Changes to a minibinder against a hydrophobic surface binding protein

The target was a hydrophobic surface binding protein A-domain-containing protein from Mycosphaerellaceae.

Target sequence: MRGLTLLLLAPFALASPIQKRATAQDVNNDITGIDRAVRKLTAAVSAYQGGIQESEPVFAAALGIHAINRKGYADANAAPSFTSAESKAIVDNVNDSVGVSIPEGVKVIEAKKPLFDDADLTSVVKATIDLLKTDHETFLL

Starting binder sequence: SFAKLLKLFRTMLAAFEENYARAVASGKASPELIKEMKENAEEFRKIVERRAKGEFKVPKKERKQMAKELKQLQ

Backbone model:
Amino acid sequence: MRGLTLLLLAPFALASPIQKRATAQDVNNDITGIDRAVRKLTAAVSAYQGGIQESEPVFAAALGIHAINRKGYADANAAPSFTSAESKAIVDNVNDSVGVSIPEGVKVIEAKKPLFDDADLTSVVKATIDLLKTDHETFLL
Amino acid sequence: SFAKLLKLFRTMLAAFEENYARAVASGKASPELIKEMKENAEEFRKIVERRAKGEFKVPKKERKQMAKELKQLQ
Repeated sequence: MRGLTLLLLAPFALASPIQKRATAQDVNNDITGIDRAVRKLTAAVSAYQGGIQESEPVFAAALGIHAINRKGYADANAAPSFTSAESKAIVDNVNDSVGVSIPEGVKVIEAKKPLFDDADLTSVVKATIDLLKTDHETFLL
Repeated sequence: SFAKLLKLFRTMLAAFEENYARAVASGKASPELIKEMKENAEEFRKIVERRAKGEFKVPKKERKQMAKELKQLQ
């Protein structure tokens, strides 16, 4: 393993007097919050009937997901190693929430592609998907 | 509003560029992903610039509304 492990562990060894560490529950709550935000985006896309100005709620919802993704990533980075039980609970929540809602959202966005294309928003939608895919380093692989 | 949407797009572009910088710095992003992000960011930036200059392609419904509003100003 590279020295990245030592760099990631050093803040936790020194962190008790400086910052409140995130818990497994914090991370789990972040995942639930992301799921809720993704479902809000899906609802906005489902309601979208075309037009540039009418797209504002869609991209506002997408930016909301981005903010929560970045908080969730920061909390996960600030958290100590989790127990096996904590890790299982997090994985189960991911699979039951964002693991369902994100693929559904992508499907709904794809179904609305002609409306976004007609509004000349094709590249905006593509960039939005890339933004959300890359909010966590695990999606960079 | 027009101004609100433009501000939203500028905010989204800034967020996208932050993620691009992190992807490059991480060393973990595939060359294919980096290329895709760069290309999509460039096209998005062009749309933001065109919208700011009023050069945006306007759907037929909006063109009819704009013409109606201009006629009412006479």

All structures and outcomes here were predicted by computation, and none was measured experimentally.

1. The first mutant changed Phe44 to Tyr in binder helix 2, where the ring had rested on target Val124 and Ala127. It ranked lower, so the starting sequence remained the working design. Tyr44 kept Ala127 but lost Val124, and the binder shifted on the target. The added hydroxyl was probably a poor match for this nonpolar patch, whose side chains offered no hydrogen bond.

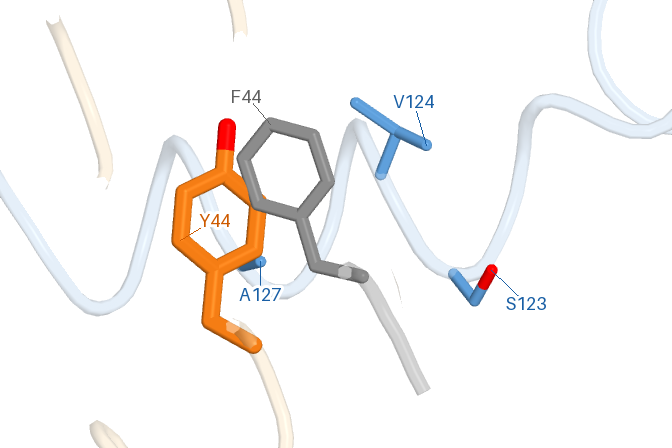
Binder Phe44 to Tyr, with the old side chain in gray, the new one in orange, and target Ser123, Val124 and Ala127 in blue. Here and below, any dashes link polar atoms that lie close in one sampled model; some don't hold up in repeat predictions, and the text doesn't count them.

2. Binder Arg22, in helix 1, sat near the like charge of target Arg70. Changing Arg22 to Glu was predicted to destabilize the complex, and Arg stayed. Glu22 did form a salt bridge with Arg70, but binder Ala15 and Asn19 lost their packing on target Leu131 and Thr134, respectively. The new charge pair may have been worth less than the packing it disturbed.

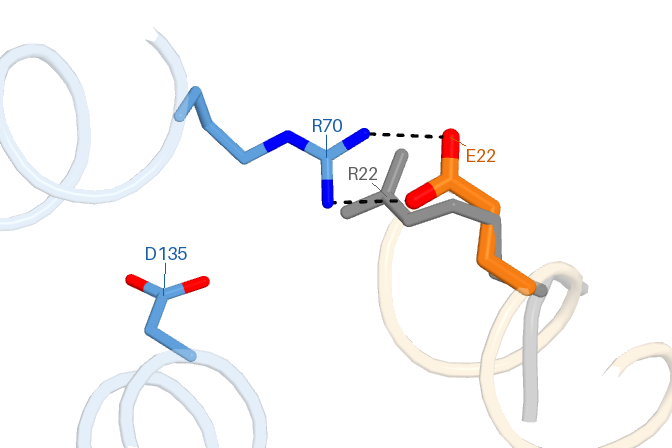
Binder Arg22 to Glu, beside target Arg70 and Asp135.

3. This mutant combined Met37 to Phe with Glu43 to Leu in binder helix 2, where Met37 had touched target Thr134 and Glu43 target Ser123. The pair ranked lower and was dropped. Phe37 reached target Thr134 and Glu137, while Leu43 found no lasting partner. The binder moved, and its Asn19 lost a hydrogen bond to the backbone of target Leu131. Either change could have been responsible.

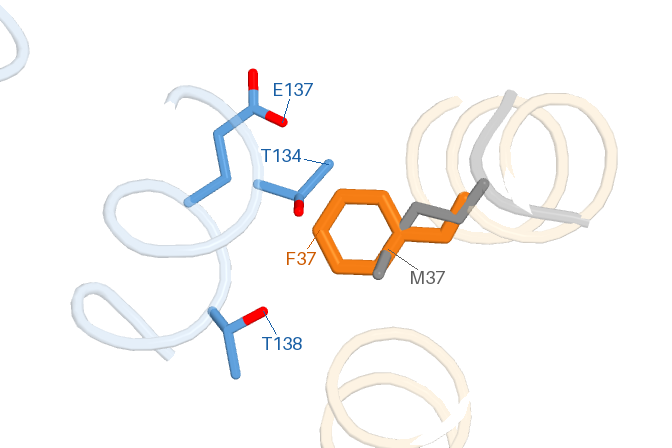
Binder Met37 to Phe near target Thr134, Glu137 and Thr138, with the old binder superimposed on the new pose.

4. In binder helix 1, Phe16 to Leu replaced a ring lying against target Ala127, Asp130 and Leu131. The mutant ranked higher and became the working design. Leu16 kept the same partners as the binder resettled. Binder Asn40 gained a hydrogen bond to target Lys126, and binder Glu36 no longer sat near the like charge of target Asp130. The smaller side chain probably let helix 2 seat better.

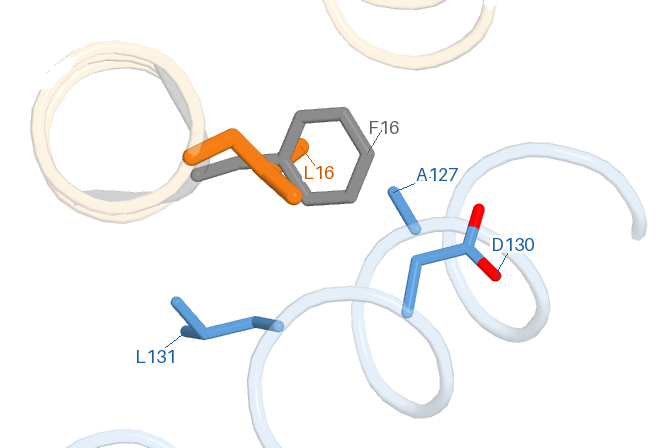
Binder Phe16 to Leu, with target Ala127, Asp130 and Leu131.

5. Next, Lys4 to Gly and Phe9 to Ala were made together in binder helix 1. Lys4 had leaned on target Glu56, and Phe9 on target Phe59 and Val124. The prediction was a less stable complex, and neither change was kept. Gly4 only grazed Glu56, and Ala9 held no steady contact. Lost hydrophobic packing and glycine's low helix propensity were both plausible causes.

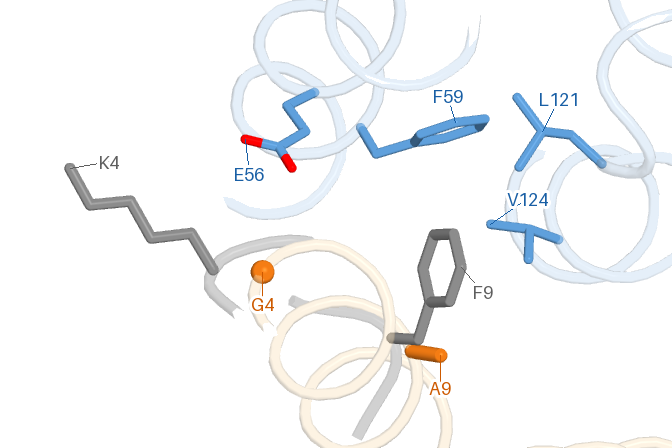
Binder Lys4 to Gly and Phe9 to Ala, with target Glu56, Phe59, Leu121 and Val124.

6. Asn19 to Lys in binder helix 1 was paired with Lys57 to Arg in a loop. Asn19 had hydrogen-bonded to target Thr134 and Asp135, while Lys57 had a backbone hydrogen bond with target Asp120. The mutant ranked far lower and was discarded. Arg57 preserved the backbone bond. Lys19 formed a salt bridge with Asp135 but lacked the amide's hydrogen bonds, a likely cost, though the pairing left the cause unproven.

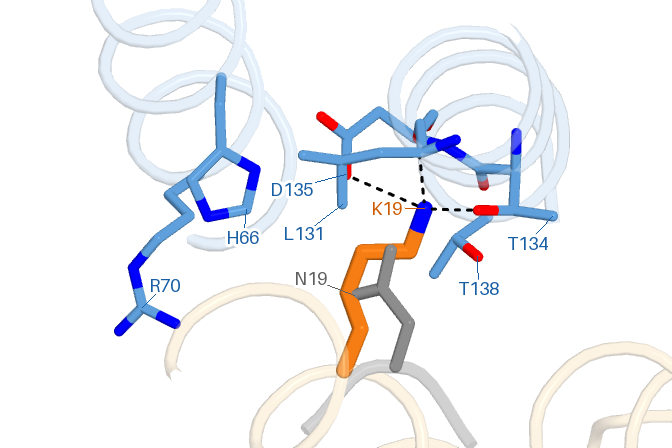
Binder Asn19 to Lys, among target His66, Leu131, Thr134 and Asp135.

7. Val58 to Lys altered a binder loop residue that had met target Asp120 through packing and a backbone hydrogen bond. The ranking was about the same, and Val remained. Lys58 made no persistent contact with the target, despite a charge complementary to Asp120. The original contacts at this position apparently contributed little.

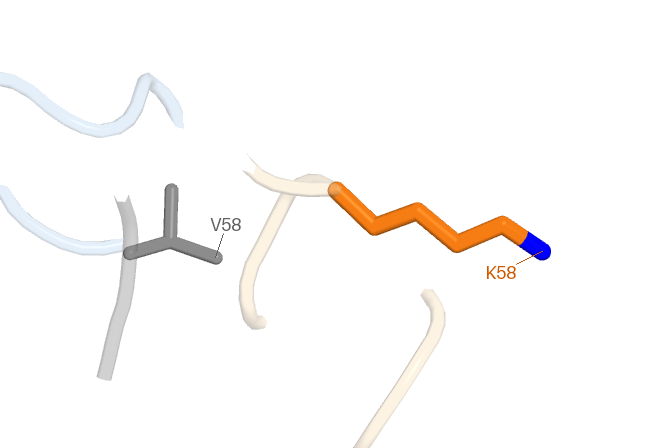
Binder Val58 to Lys, with the old binder superimposed on the new pose and no target residue near enough to draw.

8. Binder Asn19 to Val was a single change at the residue bonded to target Thr134 and Asp135. It ranked far below the working design and was rejected. The mutant could not be placed on the target with confidence, so its contacts were unknown. Valine is near asparagine in size but has no polar side-chain group, which suggested that the hydrogen bonds mattered.

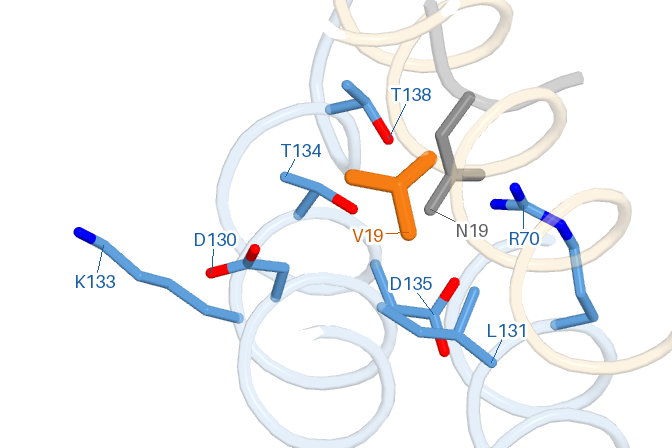
Binder Asn19 to Val, overlaid on the earlier design's pose near target Leu131, Thr134 and Asp135.

9. Another mutant joined Asn19 to Glu with Glu62 to Leu. Binder Asn19 had engaged target Thr134 and Asp135, whereas Glu62, in binder helix 3, had no regular target partner. This mutant ranked much lower and was set aside. No reliable binding arrangement emerged. Repulsion between Glu19 and Asp135, on top of losing the amide, was a reasonable explanation, although an effect of Leu62 could not be excluded.

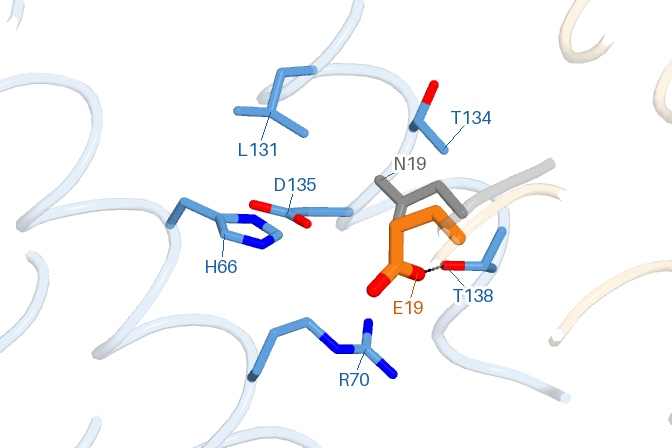
Binder Asn19 to Glu, with target His66, Arg70, Thr134 and Asp135.

10. At the start of binder helix 1, Phe2 to Asp replaced a ring that had rested against target Gln53. The change was predicted to destabilize the complex and was not adopted. Asp2 had no sustained contact with the target. A short, charged side chain presumably could not supply the ring's packing surface.

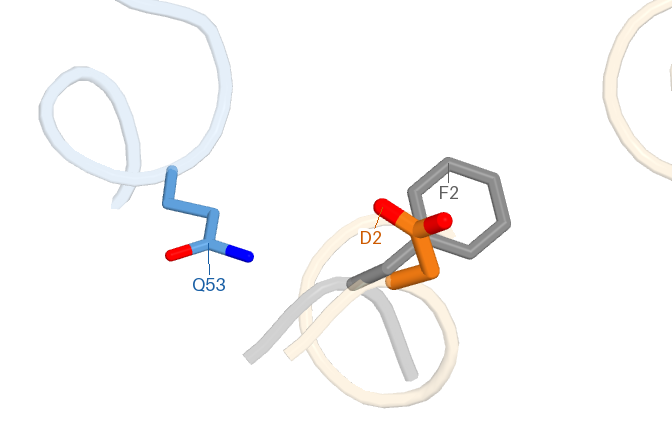
Binder Phe2 to Asp, beside target Gln53.

11. Binder Met12, midway along helix 1, lay against target Phe59, Leu63 and Thr128. Changing Met12 to Leu left the ranking essentially level, so the working design kept Met. Leu12 gave up Phe59, retained the others and added target Ala127 and Leu131. One set of largely nonpolar contacts seemed to substitute for another.

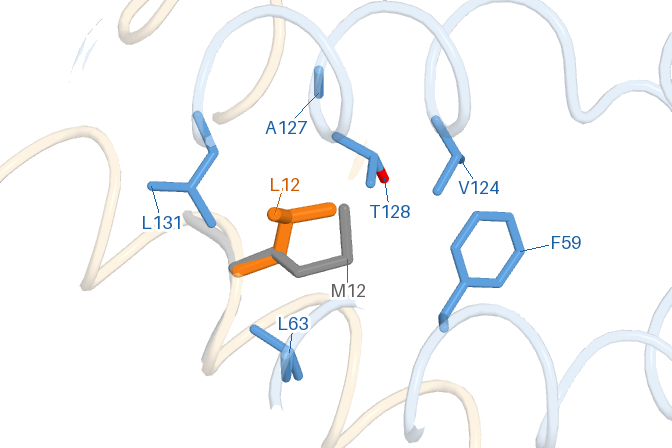
Binder Met12 to Leu, among target Phe59, Leu63, Ala127, Thr128 and Leu131.

12. Arg22 to Tyr and Ser26 to Met came together late in binder helix 1. Arg22 had been near target Arg70, and Ser26 had touched target Leu141. A large destabilization was predicted, and both were dropped. Tyr22 lay on target Thr138, Met26 hardly reached Leu141, and binder Lys57 lost its backbone hydrogen bond to target Asp120. Methionine may have been too long for its site, but neither change was tested alone.

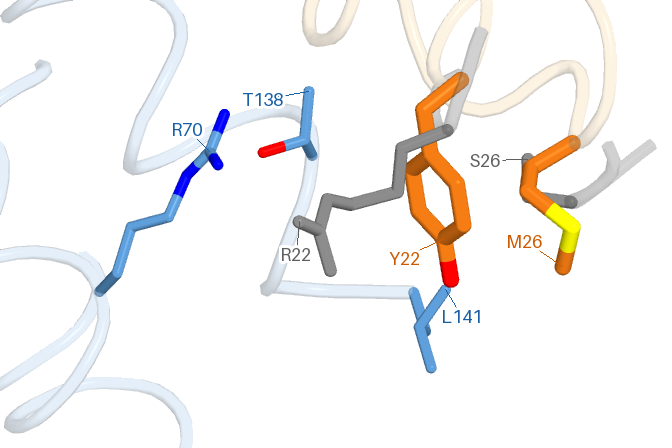
Binder Arg22 to Tyr and Ser26 to Met, with target Arg70, Thr138 and Leu141.

13. This mutant carried Met12 to Ile and Asn40 to Gln. Binder Met12 had contacted target Phe59, Leu63 and Thr128, while Asn40, in binder helix 2, had hydrogen-bonded to target Lys126 and Asp130. Together they were predicted to stabilize the complex, and both entered the working design. Ile12 kept Phe59 and Leu63, and Gln40 touched Asp130 without the hydrogen bonds. Elsewhere, binder Lys4 gained a salt bridge with target Glu56, and binder Lys57 settled against target Asp120. These distant gains may have outweighed the local losses, but neither change could be credited individually.

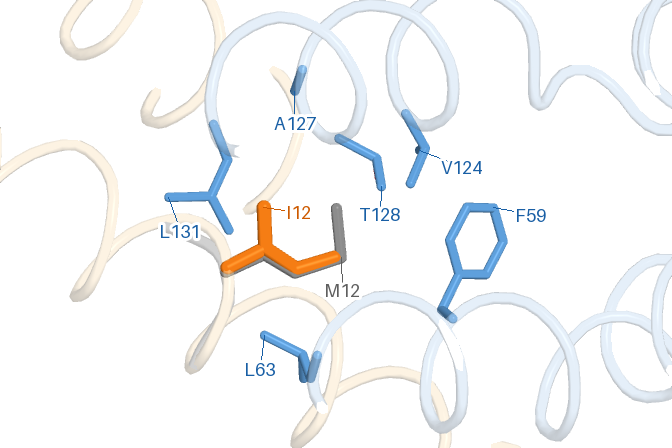
Binder Met12 to Ile, with target Phe59, Leu63 and Thr128.

14. Leu5 to Phe enlarged a side chain in binder helix 1 that had touched target Ile52 and Glu56. The mutant ranked lower, and Leu stayed. Phe5 added a contact with target Gln53, but Glu56 lost its backbone hydrogen bond with binder Ser1 and its salt bridge with binder Lys4. The ring probably disturbed these neighboring polar interactions.

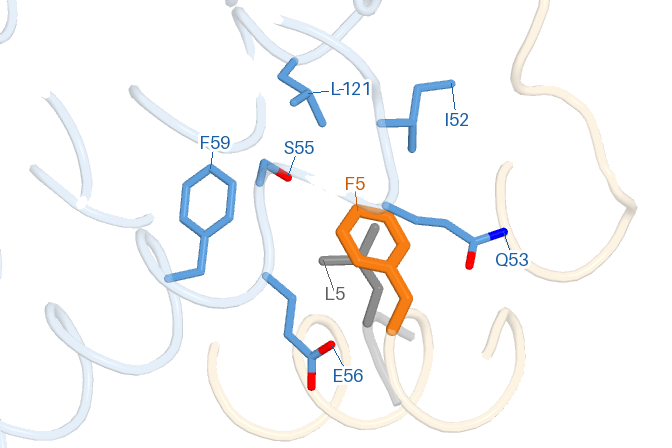
Binder Leu5 to Phe, near target Ile52, Gln53 and Glu56.

15. The reversion Ile12 to Met was combined with Phe56 to Tyr. Binder Ile12 had rested on target Phe59 and Leu63, and Phe56, in a binder loop, on target Ile52. The ranking fell sharply, leaving the working design unchanged. Both new residues kept those partners, and Met12 added target Ala127 and Thr128, but binder Lys57 lost its backbone hydrogen bond to target Asp120. A disturbed loop may have contributed, though the contacts did not show which change was responsible.

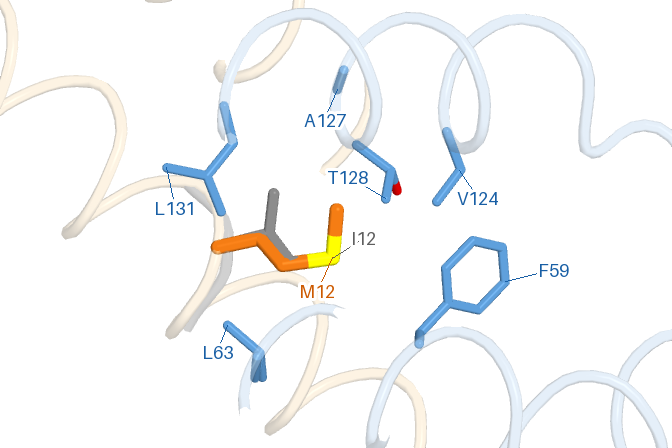
Binder Ile12 to Met, among target Phe59, Leu63, Ala127 and Thr128.

16. Phe2 to Tyr and Arg22 to Tyr lay toward opposite ends of binder helix 1, where Phe2 had touched target Gln53 and Arg22 had been near target Arg70. Predicted stability was about unchanged, and neither was carried forward. Tyr2 contacted target Ile52 and Gln53, with a backbone hydrogen bond to the latter, and Tyr22 met target Thr138 and Leu141. Losing the salt bridge from binder Lys4 to target Glu56 may have offset these gains. Tolerance of Tyr22 here cast suspicion on Met26 in mutant 12, although the backgrounds differed.

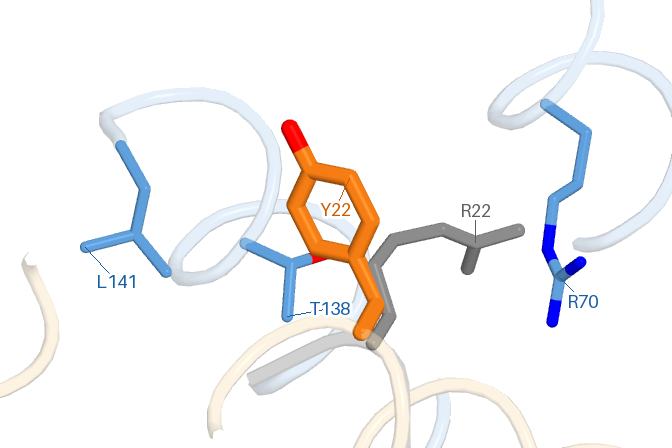
Binder Arg22 to Tyr, beside target Arg70, Thr138 and Leu141.

17. Leu5 to Asn was tried with Arg22 to Gln. Binder Leu5 had lain against target Ile52 and Glu56, and binder Arg22 near target Arg70. The combination ranked lower and was not kept. Asn5 hydrogen-bonded to the backbone of Ile52, and Gln22 touched target Tyr73. Losing leucine's packing was a plausible cost, though Gln22 may have shared responsibility.

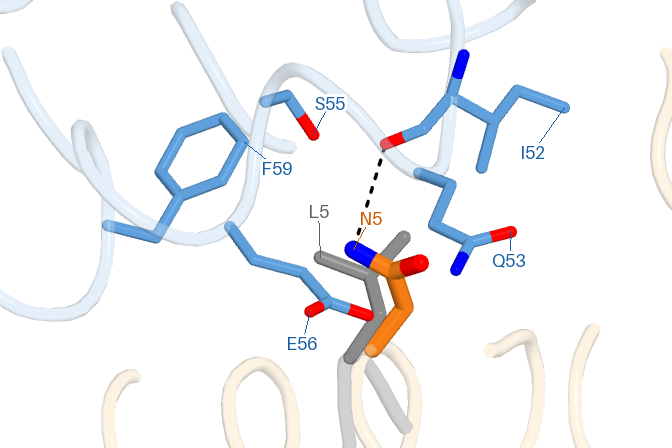
Binder Leu5 to Asn, with target Ile52, Gln53 and Glu56.

The best design overall was mutant 13, carrying Phe16 to Leu, Met12 to Ile and Asn40 to Gln. It ranked far higher than the start, and its interface was predicted with confidence.

Final binder sequence: SFAKLLKLFRTILAALEENYARAVASGKASPELIKEMKEQAEEFRKIVERRAKGEFKVPKKERKQMAKELKQLQ

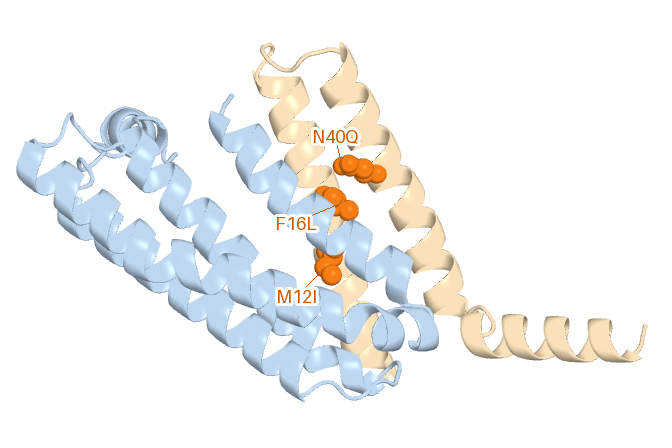
The whole final complex, with the target in pale blue, the binder in pale orange and the side chains that differ from the start as orange spheres.

The predictions favored a hydrophobic face on binder helix 1, with Leu5, Leu8, Phe9, Ile12 and Leu16 covering target Ile52, Phe59, Leu63, Val124 and Leu131. On the binder, Leu was preferred to Phe at positions 5 and 16, an aromatic ring suited position 2, and Phe outranked Tyr at 44. Ile12 and Gln40 were supported as a pair.

Among polar contacts, the predictions most clearly favored a short amide at binder position 19, bonded to target Thr134 and Asp135, since every mutant that replaced Asn19 ranked far lower. The backbone hydrogen bond between binder Lys57 and target Asp120 also appeared worth preserving, as did the salt bridge between binder Lys4 and target Glu56. The predictions argued against Asp at binder position 2, Glu at 22 and, less certainly, a long side chain at 26, and against adding bulk or charge pairs at the expense of neighboring contacts.